# Mutations in a helical minibinder against a Holophagaceae Single Cache domain-containing protein

Nonpolar side chains, prolines and exposed backbone offer a binder few charges to pair with. This is the problem posed by the site on the Single Cache domain-containing protein from Holophagaceae, which comprises a hydrophobic N-terminal helix and a separate surface of loops and strands. An 87-residue minibinder has to fit these surfaces while remaining polar enough to dissolve.

Target sequence: MRLPVPFPLMLACLVAYAQPPATPARAQALVRKAIAYARTHGLEALFRQTNEANGTFNVGSGGEMYLFVYDEKGVCKAIGFNAAVLVGKNRIDLRDSDGKAYLQEMIRVARTQGRGWVDYRYPDPVTGRVVPKTSYVEWYEGLLFGCGVYRR

Starting binder sequence: MLQLEITAVKIRIEYLKHKLKPINSKLSMLYYLMRAVAKDPGGTEAQKKALRDVRDDKMKAKAETMREIKEAKAKLAALQAKKKALQ

All structures and effects on binding are computed, and none is measured. Each variant is made from the best design so far and compared with it, and mutations are carried forward only where stated.

## 1. R52A

Arg52, on the binder's second helix, has no steady contact with the target. With alanine in its place, predicted binding is essentially unchanged. Ala52 makes no steady contact either, which suggests that this position contributes little to the interface.

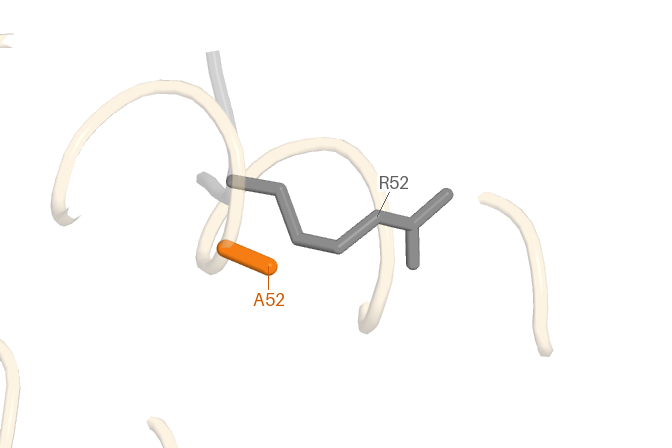
R52A, with the old side chain in gray and the new one in orange; target residues, blue in close-ups, are too distant to appear here. Each close-up shows one of several predicted models, with close polar atoms joined by dashes; the description keeps to bonds found in a majority of the models.

## 2. A50S

Binder Ala50 rests against Leu11 in the target's N-terminal helix. Serine leaves predicted affinity about the same. Ser50 touches target Phe7 as well as Leu11, so a small hydroxyl group appears to be tolerated here.

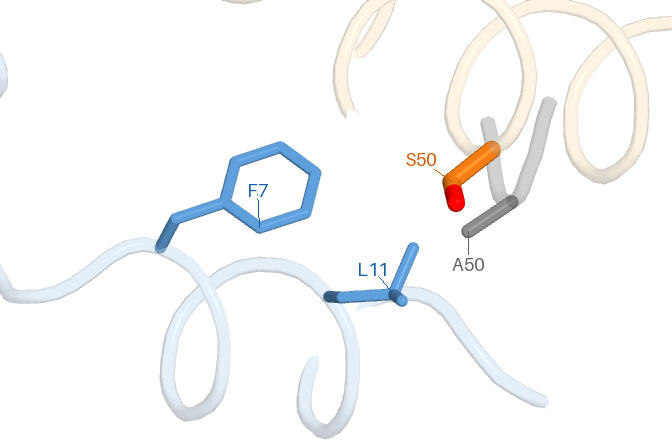
A50S beside target Phe7 and Leu11.

## 3. E14Y/K26Y

On the binder's first helix, Glu14 lies against target Phe81 and Lys26 against target Leu14. When both become tyrosine, predicted binding is greatly reduced. The complex cannot be modelled reliably, so the new contacts are unknown. Either ring might crowd its surroundings.

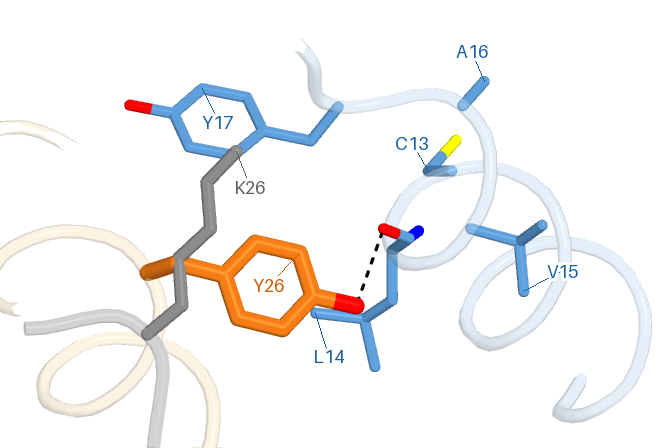
K26Y with target residues Cys13 to Tyr17.

## 4. V54E

Binder Val54 contacts target Leu14 from the second helix. Predicted affinity is lower with glutamate, and no dependable bound structure emerges. A likely reason is the cost of stripping water from a carboxylate beside a hydrocarbon side chain.

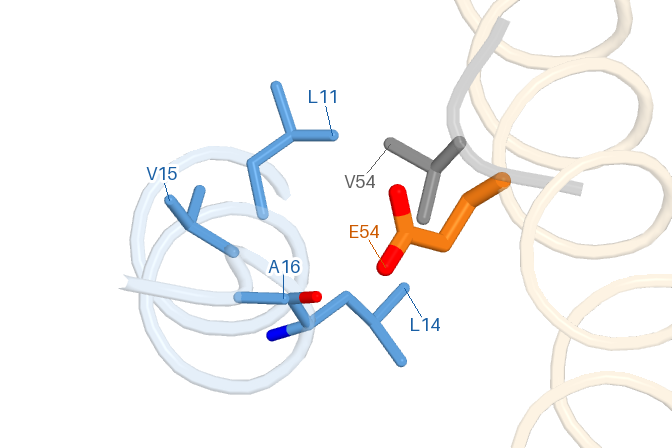
V54E with target Leu11, Leu14, Val15 and Ala16.

## 5. L30D

Binder Leu30 meets the same target residue, Leu14, from the first helix. Aspartate sharply reduces predicted binding and leaves the binder's placement uncertain. Being short, charged and poor at forming helices, it probably removes hydrophobic contact and may also unsettle the binder's fold.

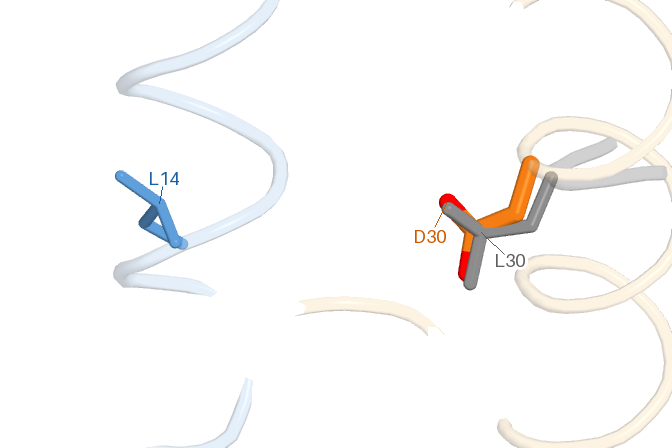
L30D next to target Leu14.

## 6. Q47I/L51F

Binder Gln47 and Leu51 both touch target Phe7. With isoleucine and phenylalanine at these positions, predicted binding holds steady. Both still contact Phe7, and Phe51 also reaches target Leu11, but binder Val54 loses its contact with target Leu14. Gains and losses around the target helix may cancel.

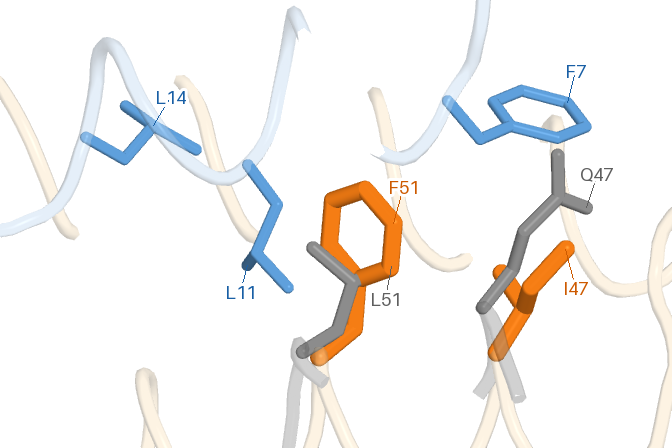
Q47I/L51F with target Phe7, Leu11 and Leu14.

## 7. A8E/Y32W

Binder Ala8 nestles against target Pro123, Gly128 and Arg129, while binder Tyr32 only grazes target Met1. The double mutation gives much lower predicted affinity, with no trustworthy model of the complex. Glutamate may be too large for the space around Ala8, despite the nearby arginine, although the tryptophan could also contribute.

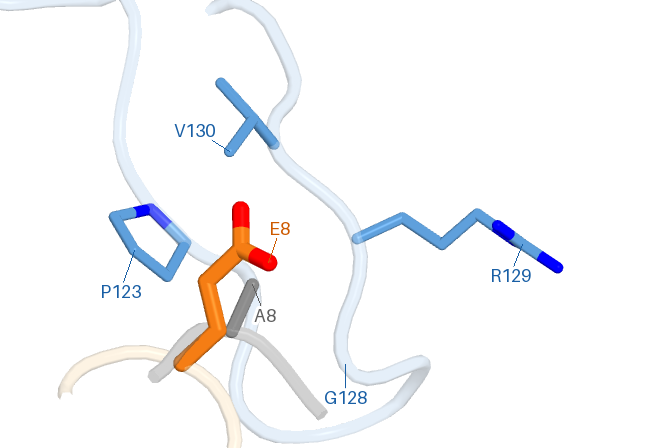
A8E among target Pro123, Gly128, Arg129 and Val130.

## 8. Y15E/L30F

Binder Tyr15 lies across target Val59, Phe81, Pro125 and Val126, and binder Leu30 contacts target Leu14. Predicted binding falls steeply when they are replaced, and the bound arrangement is unresolved. Loss of the ring at position 15, extra bulk at position 30, or both could be responsible.

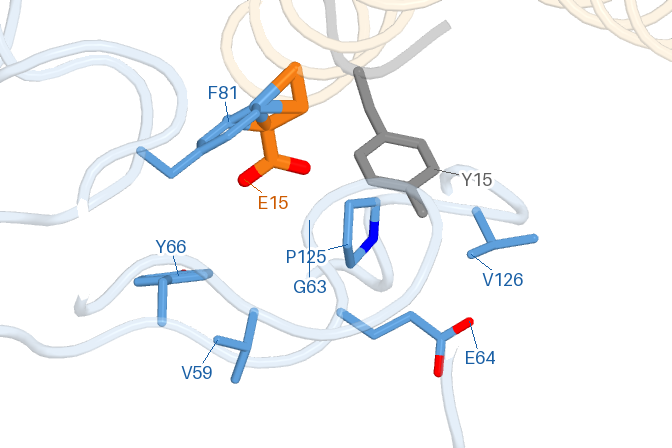
Y15E with target residues including Val59, Phe81, Pro125 and Val126.

## 9. E5Q/A8V

Binder Glu5 just brushes target Gly128, which binder Ala8 contacts along with target Pro123 and Arg129. This variant has far lower predicted affinity and cannot be placed on the target with confidence. Together with variant 7, it suggests that position 8 has little room beyond a methyl group, although neither variant changes Ala8 alone.

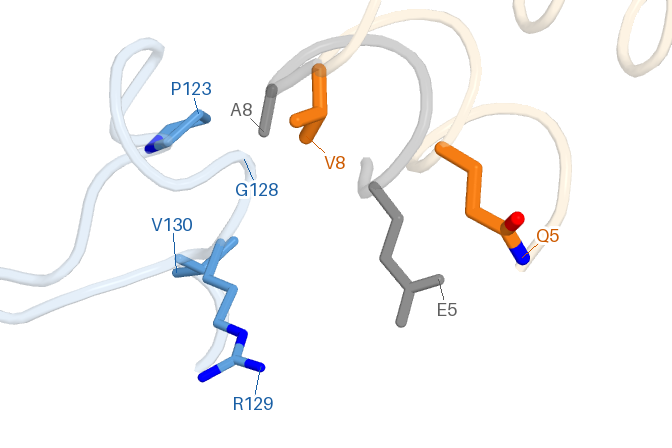
E5Q/A8V near target Pro123, Gly128, Arg129 and Val130.

## 10. E14L/D57M

Binder Glu14 sits against target Phe81, whereas binder Asp57 has no lasting target contact. Replacing the two acids improves predicted binding, and E14L/D57M is carried forward as the best design so far. The binder's new Leu14 contacts target Phe81 and Asn82, and its Met57 reaches target Val15. Nonpolar side chains probably suit the phenyl ring and the valine better than carboxylates do, but the share of each mutation is unknown.

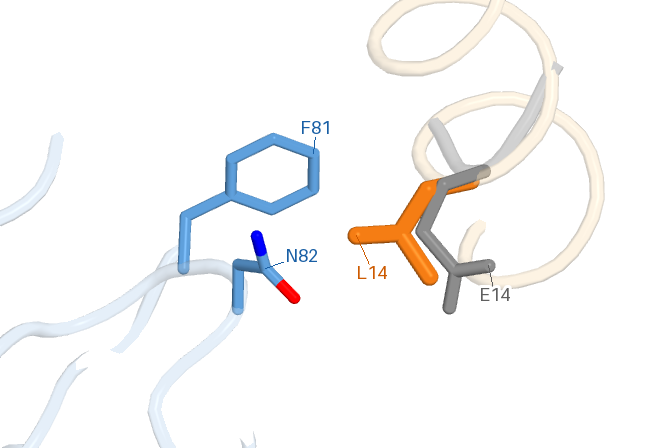
E14L beside target Phe81 and Asn82.

## 11. Y15F

In the best design so far, binder Tyr15 touches target Phe81, Pro125 and Val126. Removing its hydroxyl makes no appreciable difference to predicted affinity, and tyrosine is retained. Phe15 keeps those contacts and adds target Val59 and Glu64, implying that the ring does most of the work.

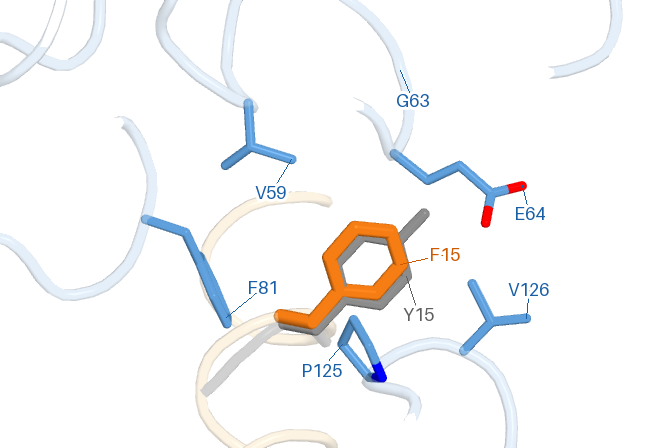
Y15F with target Val59, Gly63, Glu64, Phe81, Pro125 and Val126.

## 12. V9H/K26Y

Binder Val9 makes marginal contact with target Gly128, and binder Lys26 lies along target Leu14. Predicted binding is strongly reduced by this pair of mutations, and no reliable contacts can be assigned. K26Y is shared with variant 3, which hints that a rigid ring fits here less well than flexible lysine. In both cases, however, a second mutation clouds the comparison.

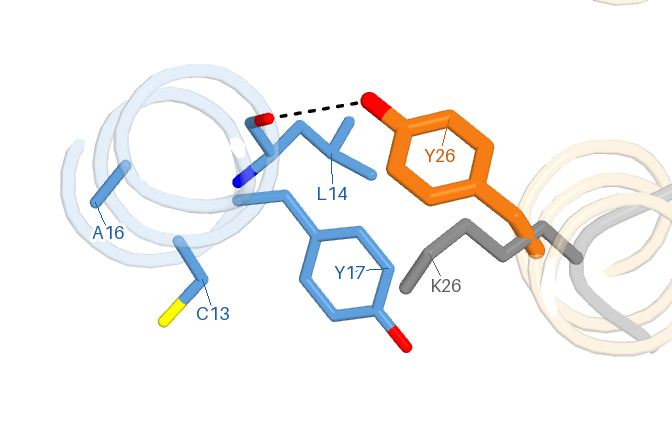
K26Y with target Cys13, Leu14, Ala16 and Tyr17.

## 13. I11M

Binder Ile11 sits among target Phe81, Pro123 and Pro125. Methionine gives much higher predicted affinity, so I11M joins E14L/D57M in the best design so far. Met11 has the same partners, while binder Thr7 gains contact with target Pro123 and binder Met57 loses target Val15. These shifts alone do not explain so large a gain. The longer, unbranched side chain may fit more closely between the aromatic and proline rings.

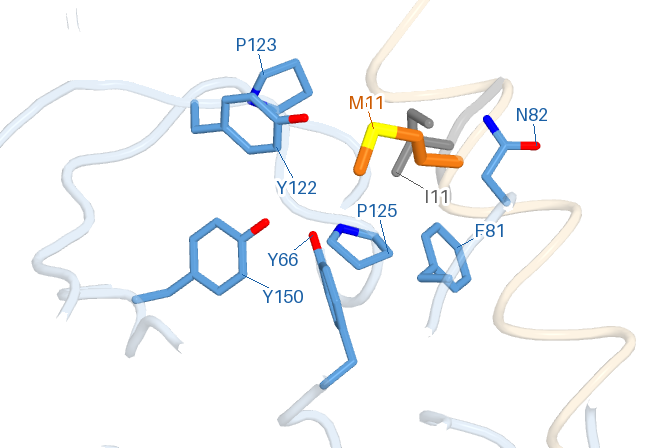
I11M with target residues including Tyr66, Phe81, Tyr122, Pro123, Pro125 and Tyr150.

## 14. M11V/K75N

Binder Met11 contacts target Phe81, Pro123 and Pro125, and binder Lys75 skims target Gly128. With valine and asparagine, predicted affinity is much lower. Val11 keeps Phe81 and Pro125 but no longer reaches Pro123, and Asn75 has no steady partner. The short, branched valine is the likelier cause, though its effect is not isolated.

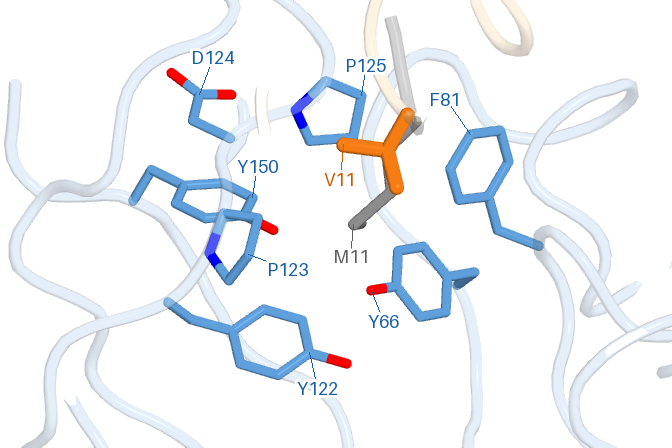
M11V with target residues including Phe81, Pro123 and Pro125.

## 15. Y15E

Binder Tyr15, now touching target Val59, Phe81, Pro125 and Val126, is changed to glutamate on its own. The result is a large reduction in predicted binding. Glu15 forms hydrogen bonds to target Ser61 and the backbone of Gly63 and still touches Phe81 and Pro125, but it loses both valines. The new bonds apparently cannot repay the loss of the ring and the partial burial of a charge. This mutation could also account for the outcome of variant 8.

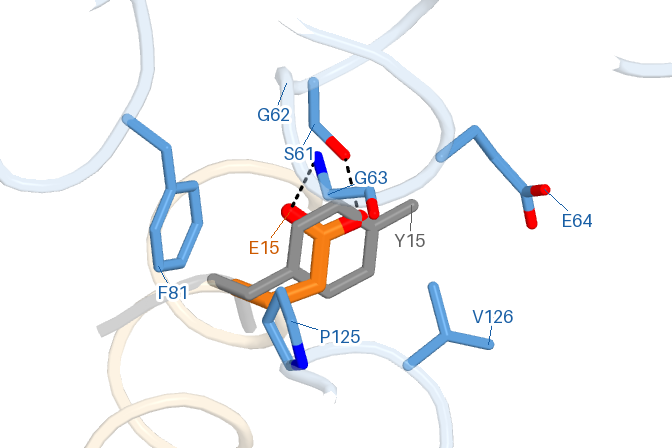
Y15E with target Ser61 to Glu64, Phe81, Pro125 and Val126.

## 16. H18N

Binder His18 leans on target Phe81 in the best design so far. Predicted binding is improved by asparagine, and H18N is carried forward. Asn18 only lightly touches target Ser61 and Phe81, while binder Tyr15 exchanges target Val59 for Ser61 and Gly63. The smaller residue may allow the tyrosine, one helical turn away, to settle against this loop.

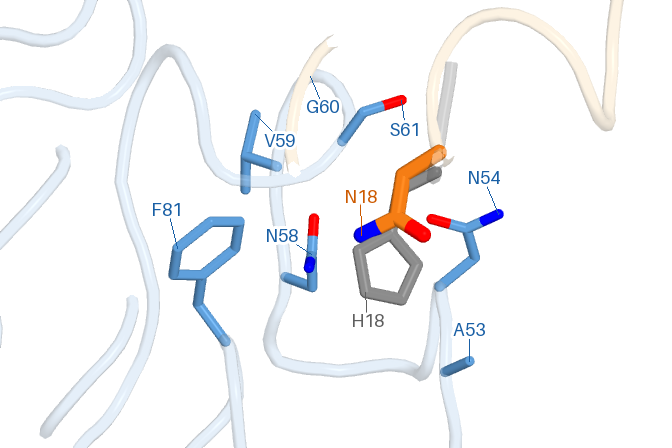
H18N with target residues including Val59, Gly60, Ser61 and Phe81.

## 17. M11I/K58V

Binder Met11 rests on target Phe81, Pro123 and Pro125, and binder Lys58 donates a hydrogen bond to the backbone of target Leu14. Changing them to isoleucine and valine lowers predicted affinity. Ile11 keeps the same partners and adds target Asp124, while Val58 has no steady contact. The backbone hydrogen bond from binder Lys26 moves from target Cys13 to Leu14. The decline agrees with the preference for methionine in variant 13, so any separate cost of losing Lys58 remains uncertain.

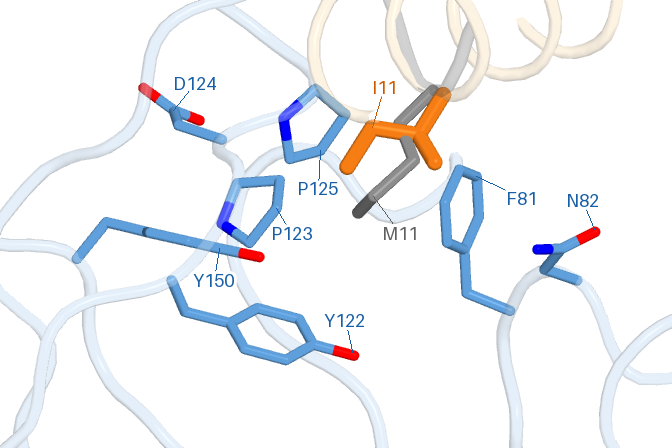
M11I with target residues including Phe81, Pro123, Asp124 and Pro125.

## The best design and what the target wants

The best design overall is variant 16, which carries I11M/E14L/H18N/D57M. Its predicted binding is greatly improved over the start, and its interface is modelled with confidence.

Final binder sequence: MLQLEITAVKMRILYLKNKLKPINSKLSMLYYLMRAVAKDPGGTEAQKKALRDVRDMKMKAKAETMREIKEAKAKLAALQAKKKALQ

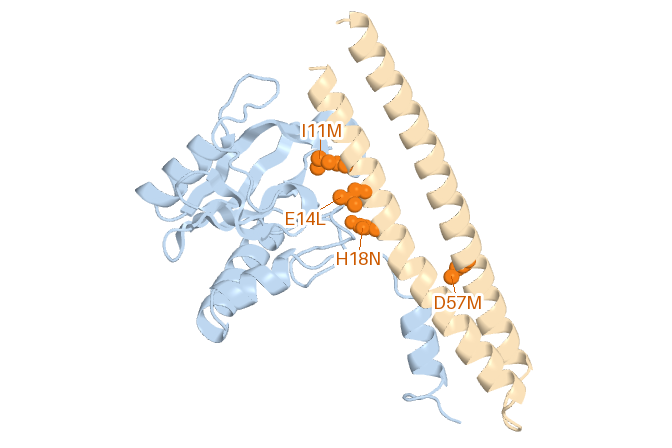
The final complex, with the target in pale blue, the binder in pale orange and the side chains that differ from the start as orange spheres.

Around target Phe81, Pro123 and Pro125, the predictions favor a closely fitted nonpolar face on the binder's first helix. The clearest preferences are methionine over isoleucine at position 11 and an aromatic ring, tyrosine or phenylalanine, at position 15. Asparagine is favored over histidine at position 18, on the rim. Paired mutations give weaker support to alanine at position 8 and to leucine at position 14, which comes with Met57. Binder Arg12 forms a hydrogen bond to the backbone of target Val126, but its importance is untested.

Along the target's N-terminal helix, the predictions favor keeping binder Leu30 and Val54 nonpolar. Binder Met29, Leu33, Gln47, Ala50 and Leu51 also cover this helix, and the last three tolerate the substitutions tried without a gain. Binder Lys26 and Lys58 supply hydrogen bonds to its backbone and appear worth retaining, although neither is changed alone.

The predictions most directly disfavor acidic residues at binder positions 15, 30 and 54. With less certainty, they also argue against valine at position 11, larger side chains at position 8 and tyrosine at position 26.